Nanobody edits against a Corynebacterium acyl carrier protein

The target was an acyl carrier protein from an unclassified Corynebacterium.

Target sequence: MASLQEQLAKLQSTQDSDARTAQPTTAQKIRTIIARVLGEEPESIATSTLLQDLGASSLDIIEIAVRLEIEFPQQLRSDKVRATMSIADLAVLIDATQG

Starting nanobody, numbered sequentially along the chain: QVQLQESGGGLVQAGGSLRLSCAAAGRSVSDFIMGWFRQAPGKEREFVGTMGSKSGRTYYADSVKGRFIISRDNAKNTVYLQMNSLKPEDTAVYYCAAEDPYGSASGAEAYWGQGTQVTVSS

All structures and changes in binding described here were predicted by computation, and none was measured.

The first variant, T50L+S53K in the nanobody's CDR2, ranked lower than the start. Neither it nor the starting design could be placed reliably on the target, so there were no contacts to explain the difference.

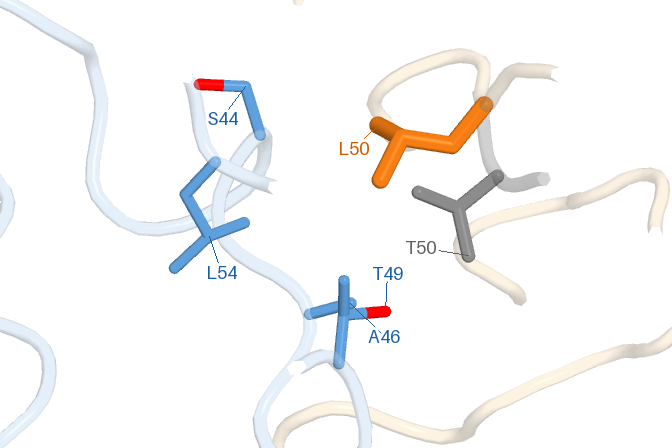
T50L near target Ser44, Ala46, Thr49 and Leu54, with the old side chain in gray, the new one in orange and target residues in blue. In every panel, a dashed line is a polar contact in that particular model; the text follows the consensus of the predictions, so the two can differ.

D100W+P101V, in CDR3, was predicted to impair binding. It traded an acid for a large aromatic ring and a proline for a small branched side chain, but the binding mode remained uncertain.

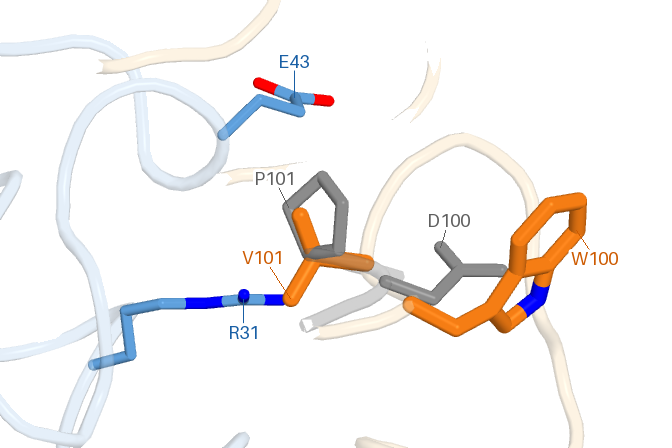
D100W+P101V near target Arg31 and Glu43, with the old binder overlaid on the new pose.

S53G+P101V, spanning CDR2 and CDR3, also ranked below the start. Again no dependable pose emerged, and since valine had a partner edit both times, its own effect was unknown.

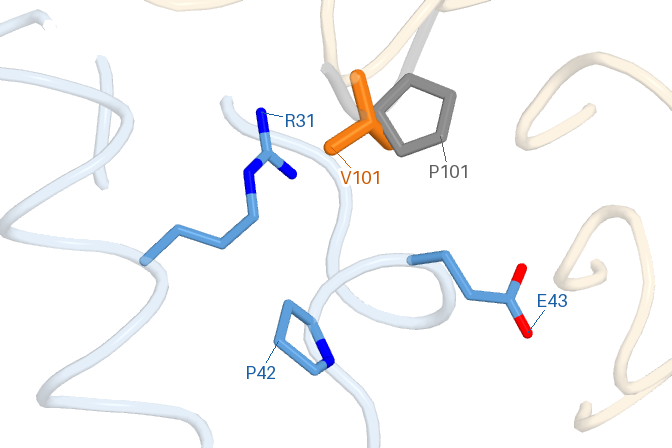
P101V near target Arg31, Pro42 and Glu43, with the old binder overlaid on the new pose.

P101I was predicted to improve binding greatly and became the working design. The nanobody now had a well-defined pose, in which Ile101 lay against target Arg31 and Glu43 and made a backbone hydrogen bond to target Gln28, all helical residues. Isoleucine probably suited the nonpolar stems of the two charged side chains, offering more hydrophobic reach than valine and more backbone freedom than proline.

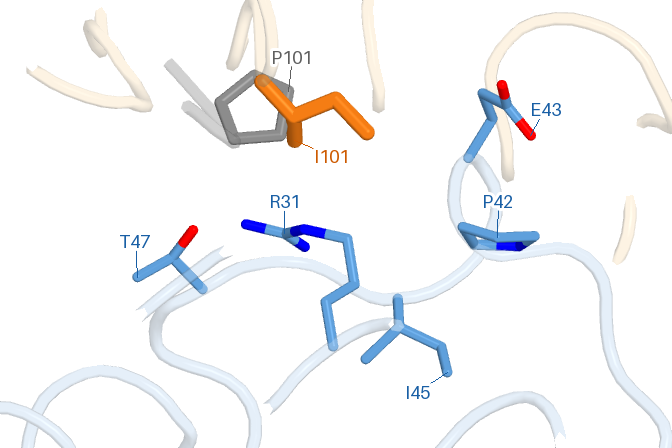
P101I among target Arg31, Pro42, Glu43, Ile45 and Thr47.

G52T, in CDR2, ranked far lower than the working design. Gly52 had only grazed target Glu43 and Ser44, yet with threonine the pose became unreliable. The spot may have had no room for a branched side chain, or the loop may have needed glycine's flexibility.

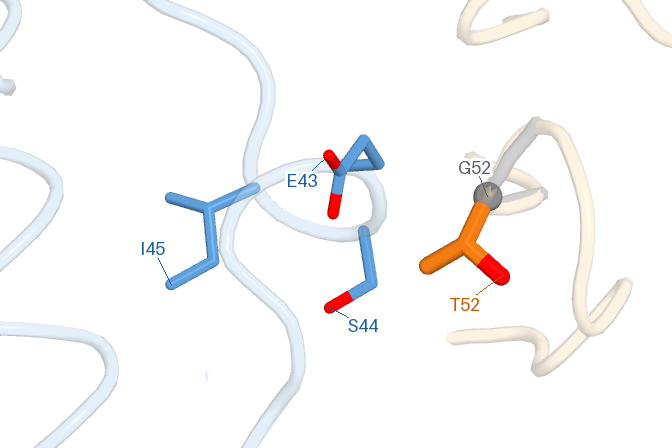
G52T beside target Glu43, Ser44 and Ile45, overlaid on the earlier pose.

With E99R+A105N, both in CDR3, binding was predicted to diminish sharply. Glu99 had formed a salt bridge with target Arg31, rested against target Ala46 and Thr47, and hydrogen-bonded to Thr47 twice, including through that residue's backbone. Ala105 had touched target Gln15 and Asp16. The variant had no clear placement. Putting a positive charge opposite Arg31 was a likely cause, though the two edits were not separated.

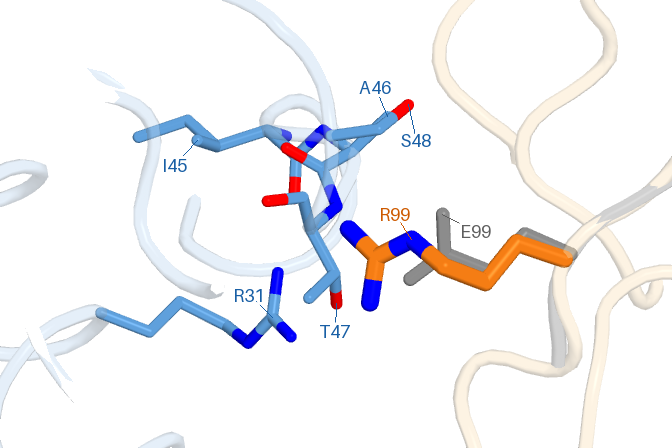
E99R near target Arg31, Ala46 and Thr47, overlaid on the earlier pose.

R57K+S106K, in CDR2 and CDR3, ranked lower. Lys57 preserved the salt bridge to target Glu40 but lacked the packing that Arg57 had made against Glu40 and target Ser44. Lys106, like the serine before it, only brushed target Thr25, while the nanobody's Ala105 lost contact with target Gln15. Arginine's broad, flat end may have contributed something beyond charge.

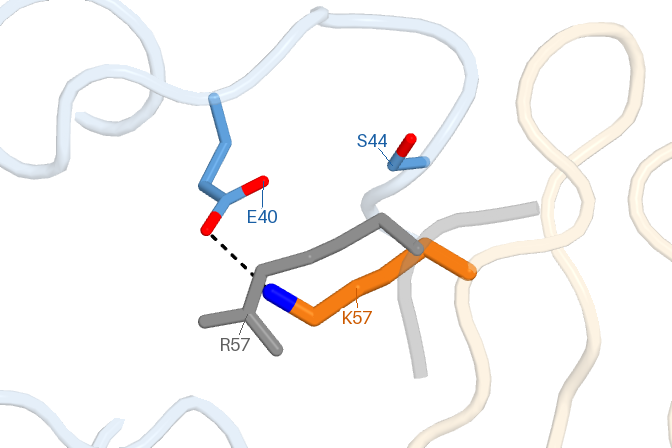
R57K beside target Glu40 and Ser44.

E99W+Y102N, in CDR3, was predicted to impair binding severely. It removed both the Glu99 carboxylate and Tyr102, which had leaned on target Gln28 and hydrogen-bonded to target Glu43. No trustworthy pose remained, and either loss could have been responsible.

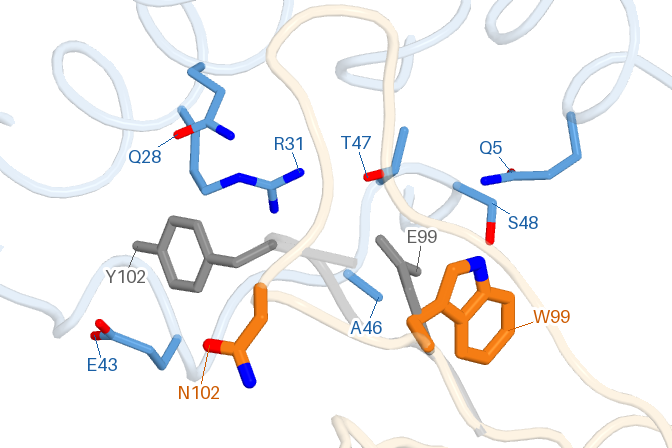
E99W+Y102N near target Gln28, Arg31, Glu43 and Thr47, overlaid on the earlier pose.

Y102V on its own ranked far lower. The pose was lost even with Glu99 intact, so the tyrosine mattered in its own right. Valine, like asparagine, was probably too short to replace both the ring's contact with target Gln28 and the hydrogen bond to target Glu43.

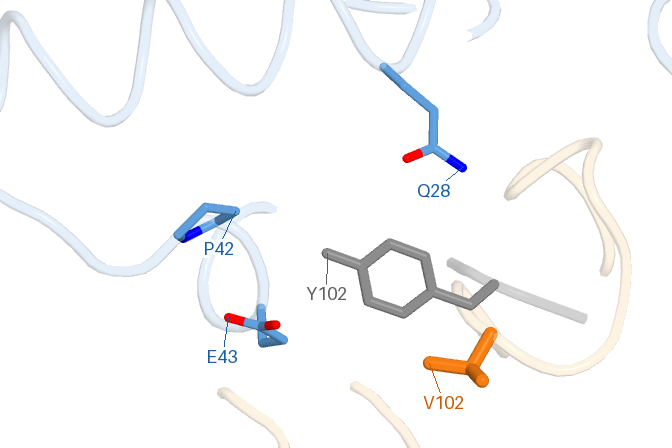
Y102V near target Gln28, Pro42 and Glu43, overlaid on the earlier pose.

For Y59L+I101P, the prediction was greatly diminished binding. Tyr59, in CDR2, had hydrogen-bonded to target Glu40 and packed against it and target Ser44 and Leu54. The variant could not be positioned with confidence, as had been true of the Pro101-containing start. Restoring proline might therefore have been enough, leaving the effect of Leu59 unresolved.

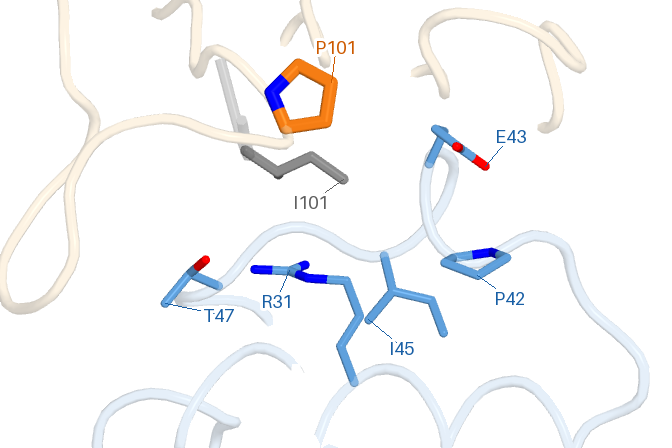
I101P among target Arg31, Pro42, Glu43, Ile45 and Thr47, overlaid on the earlier pose.

Y59F+A105G was predicted to boost binding greatly, and both edits joined the working design. Phe59 gave up the hydrogen bond to target Glu40 but kept the packing against target Glu40, Ser44 and Leu54, so the hydroxyl appeared dispensable. Gly105 no longer met target Gln15 and Asp16 and only skimmed target Thr25. These contacts did not account for the gain. A less polar ring or a more flexible CDR3 could each have helped.

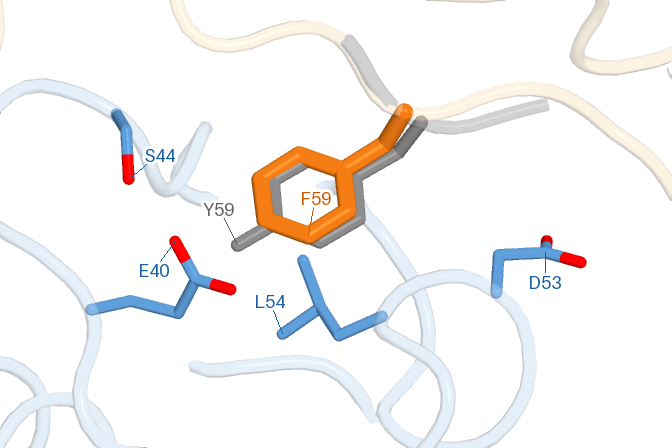
Y59F among target Glu40, Ser44, Asp53 and Leu54.

F59Y+I101T ranked far below that new working design. The packing of both Phe59 and Ile101 gave way to an uncertain binding mode. Tyr59 had supported a clear pose earlier, which cast suspicion on the smaller, more polar Thr101 facing target Arg31 and Glu43. Still, the returning hydroxyl could have shared the cost.

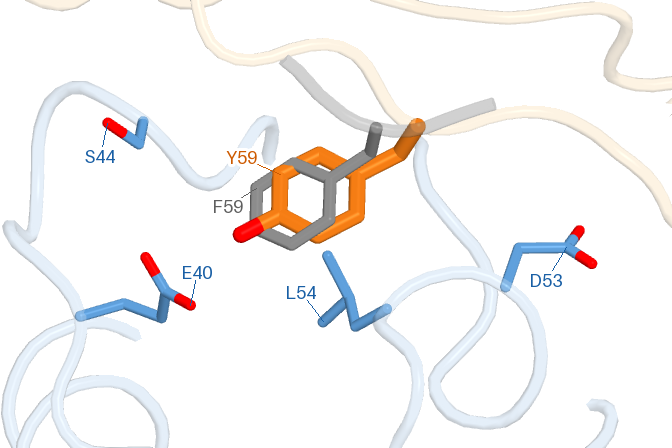
F59Y among target Glu40, Ser44, Asp53 and Leu54.

E99G+S106D, in CDR3, was predicted to impair binding heavily. Ser106 had made only glancing contact with target Thr25 and Ala27, whereas glycine at 99 removed the whole side chain that linked target Arg31 and Thr47. That seemed the likelier reason the pose dissolved, although the new charge at 106 was not tested alone.

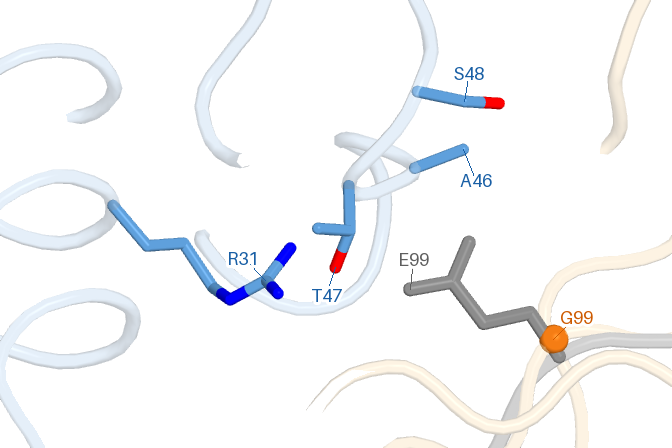
E99G near target Arg31, Ala46, Thr47 and Ser48, overlaid on the earlier pose.

S55N+E109Y was predicted to improve binding and was carried forward. In CDR2, Ser55 had scarcely reached target Ser44, while the longer Asn55 hydrogen-bonded to it. In CDR3, Glu109 had had no consistent partner, while Tyr109 settled against target Ala46. The nanobody's Gly107 also gained a backbone hydrogen bond to target Thr47. Both edits added plausible contacts, so neither could take sole credit.

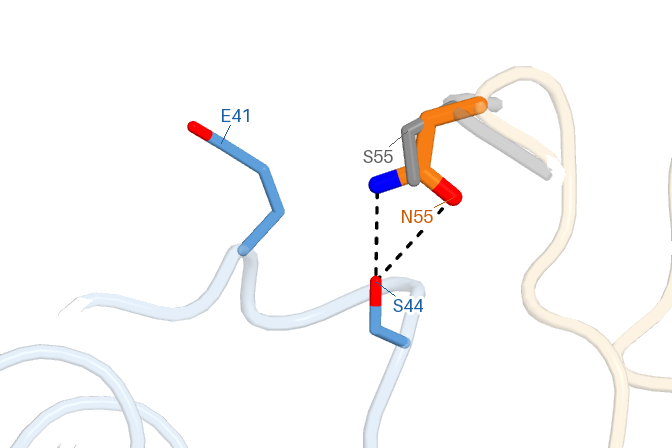
S55N near target Glu41 and Ser44.

E99D ranked far lower than the updated working design. Aspartate kept the negative charge, yet the pose no longer held. Being one methylene shorter, it probably could not reach target Arg31 and Thr47 together. A need for both charge and length would also fit the results with arginine, tryptophan and glycine here.

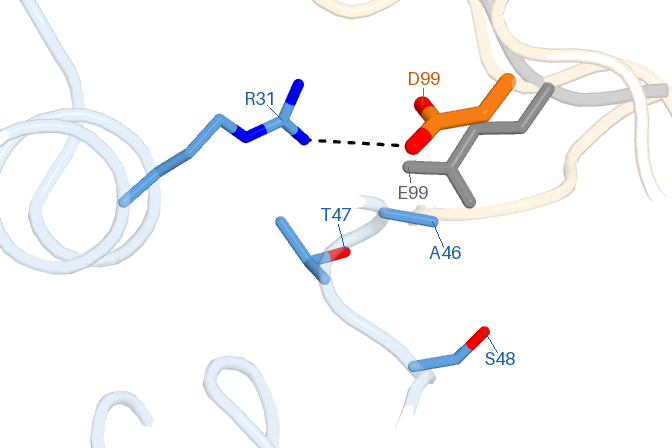
E99D near target Arg31, Ala46, Thr47 and Ser48.

N55S+E99D was likewise predicted to diminish binding greatly. It withdrew the amide that had bonded to target Ser44 and again shortened the acid at 99, leaving no credible pose. Since E99D alone had done similar damage, this said little about position 55.

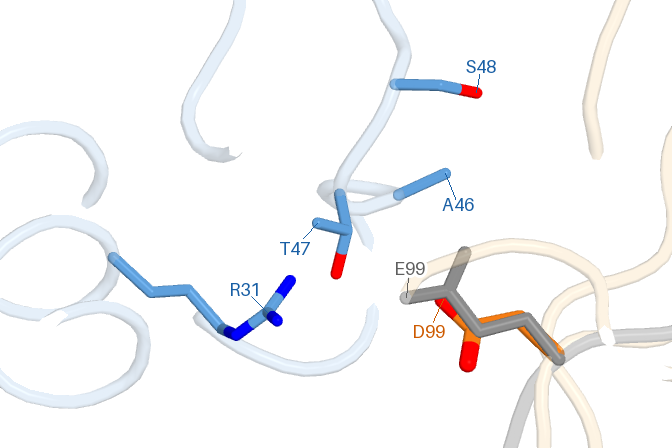
E99D near target Arg31, Ala46, Thr47 and Ser48, overlaid on the earlier pose.

The best design overall carried S55N+Y59F+P101I+A105G+E109Y. It ranked far higher than the start and had a confidently modelled interface.

Its sequence: QVQLQESGGGLVQAGGSLRLSCAAAGRSVSDFIMGWFRQAPGKEREFVGTMGSKNGRTFYADSVKGRFIISRDNAKNTVYLQMNSLKPEDTAVYYCAAEDIYGSGSGAYAYWGQGTQVTVSS

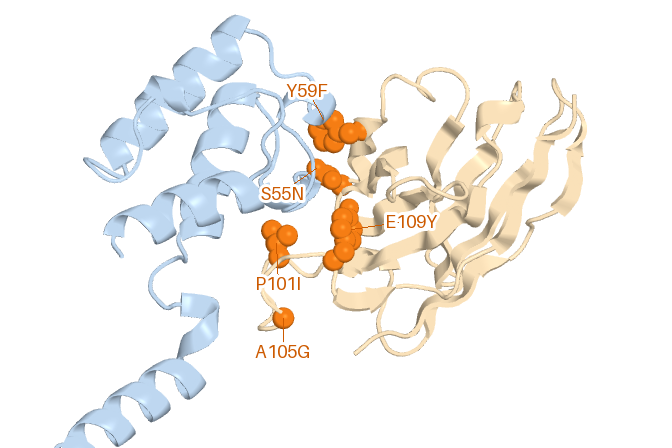
The whole final complex, with the target in pale blue, the nanobody in pale orange and side chains that differ from the start as orange spheres.

The predictions favored a binder that covered the target's helical Gln28 and Arg31 together with the stretch from Glu40 to Leu54. The clearest preferences lay in the nanobody's CDR3: glutamate at 99 to link target Arg31 and Thr47, hydrophobic isoleucine at 101 against target Arg31 and Glu43, and tyrosine at 102 to pack and hydrogen-bond with target Glu43.

In CDR2, they favored glycine at 52 and, on the evidence of paired edits, asparagine at 55 for target Ser44, arginine at 57 for target Glu40, and phenylalanine at 59 over target Glu40, Ser44 and Leu54. Gly105 and Tyr109 in CDR3 also arrived in favorable pairs, with the tyrosine covering target Ala46. Supporting contacts came from the nanobody's Ile33 in CDR1 on target Glu43, Ile45 and Ala46, its framework Phe47 on target Thr49 and Asp53, and backbone hydrogen bonds from its Ser53 and Gly107 to target Glu43 and Thr47, respectively.

The predictions argued against threonine at nanobody position 52, proline at 101, a small side chain at 102, and every tested replacement of Glu99, even one that kept its charge.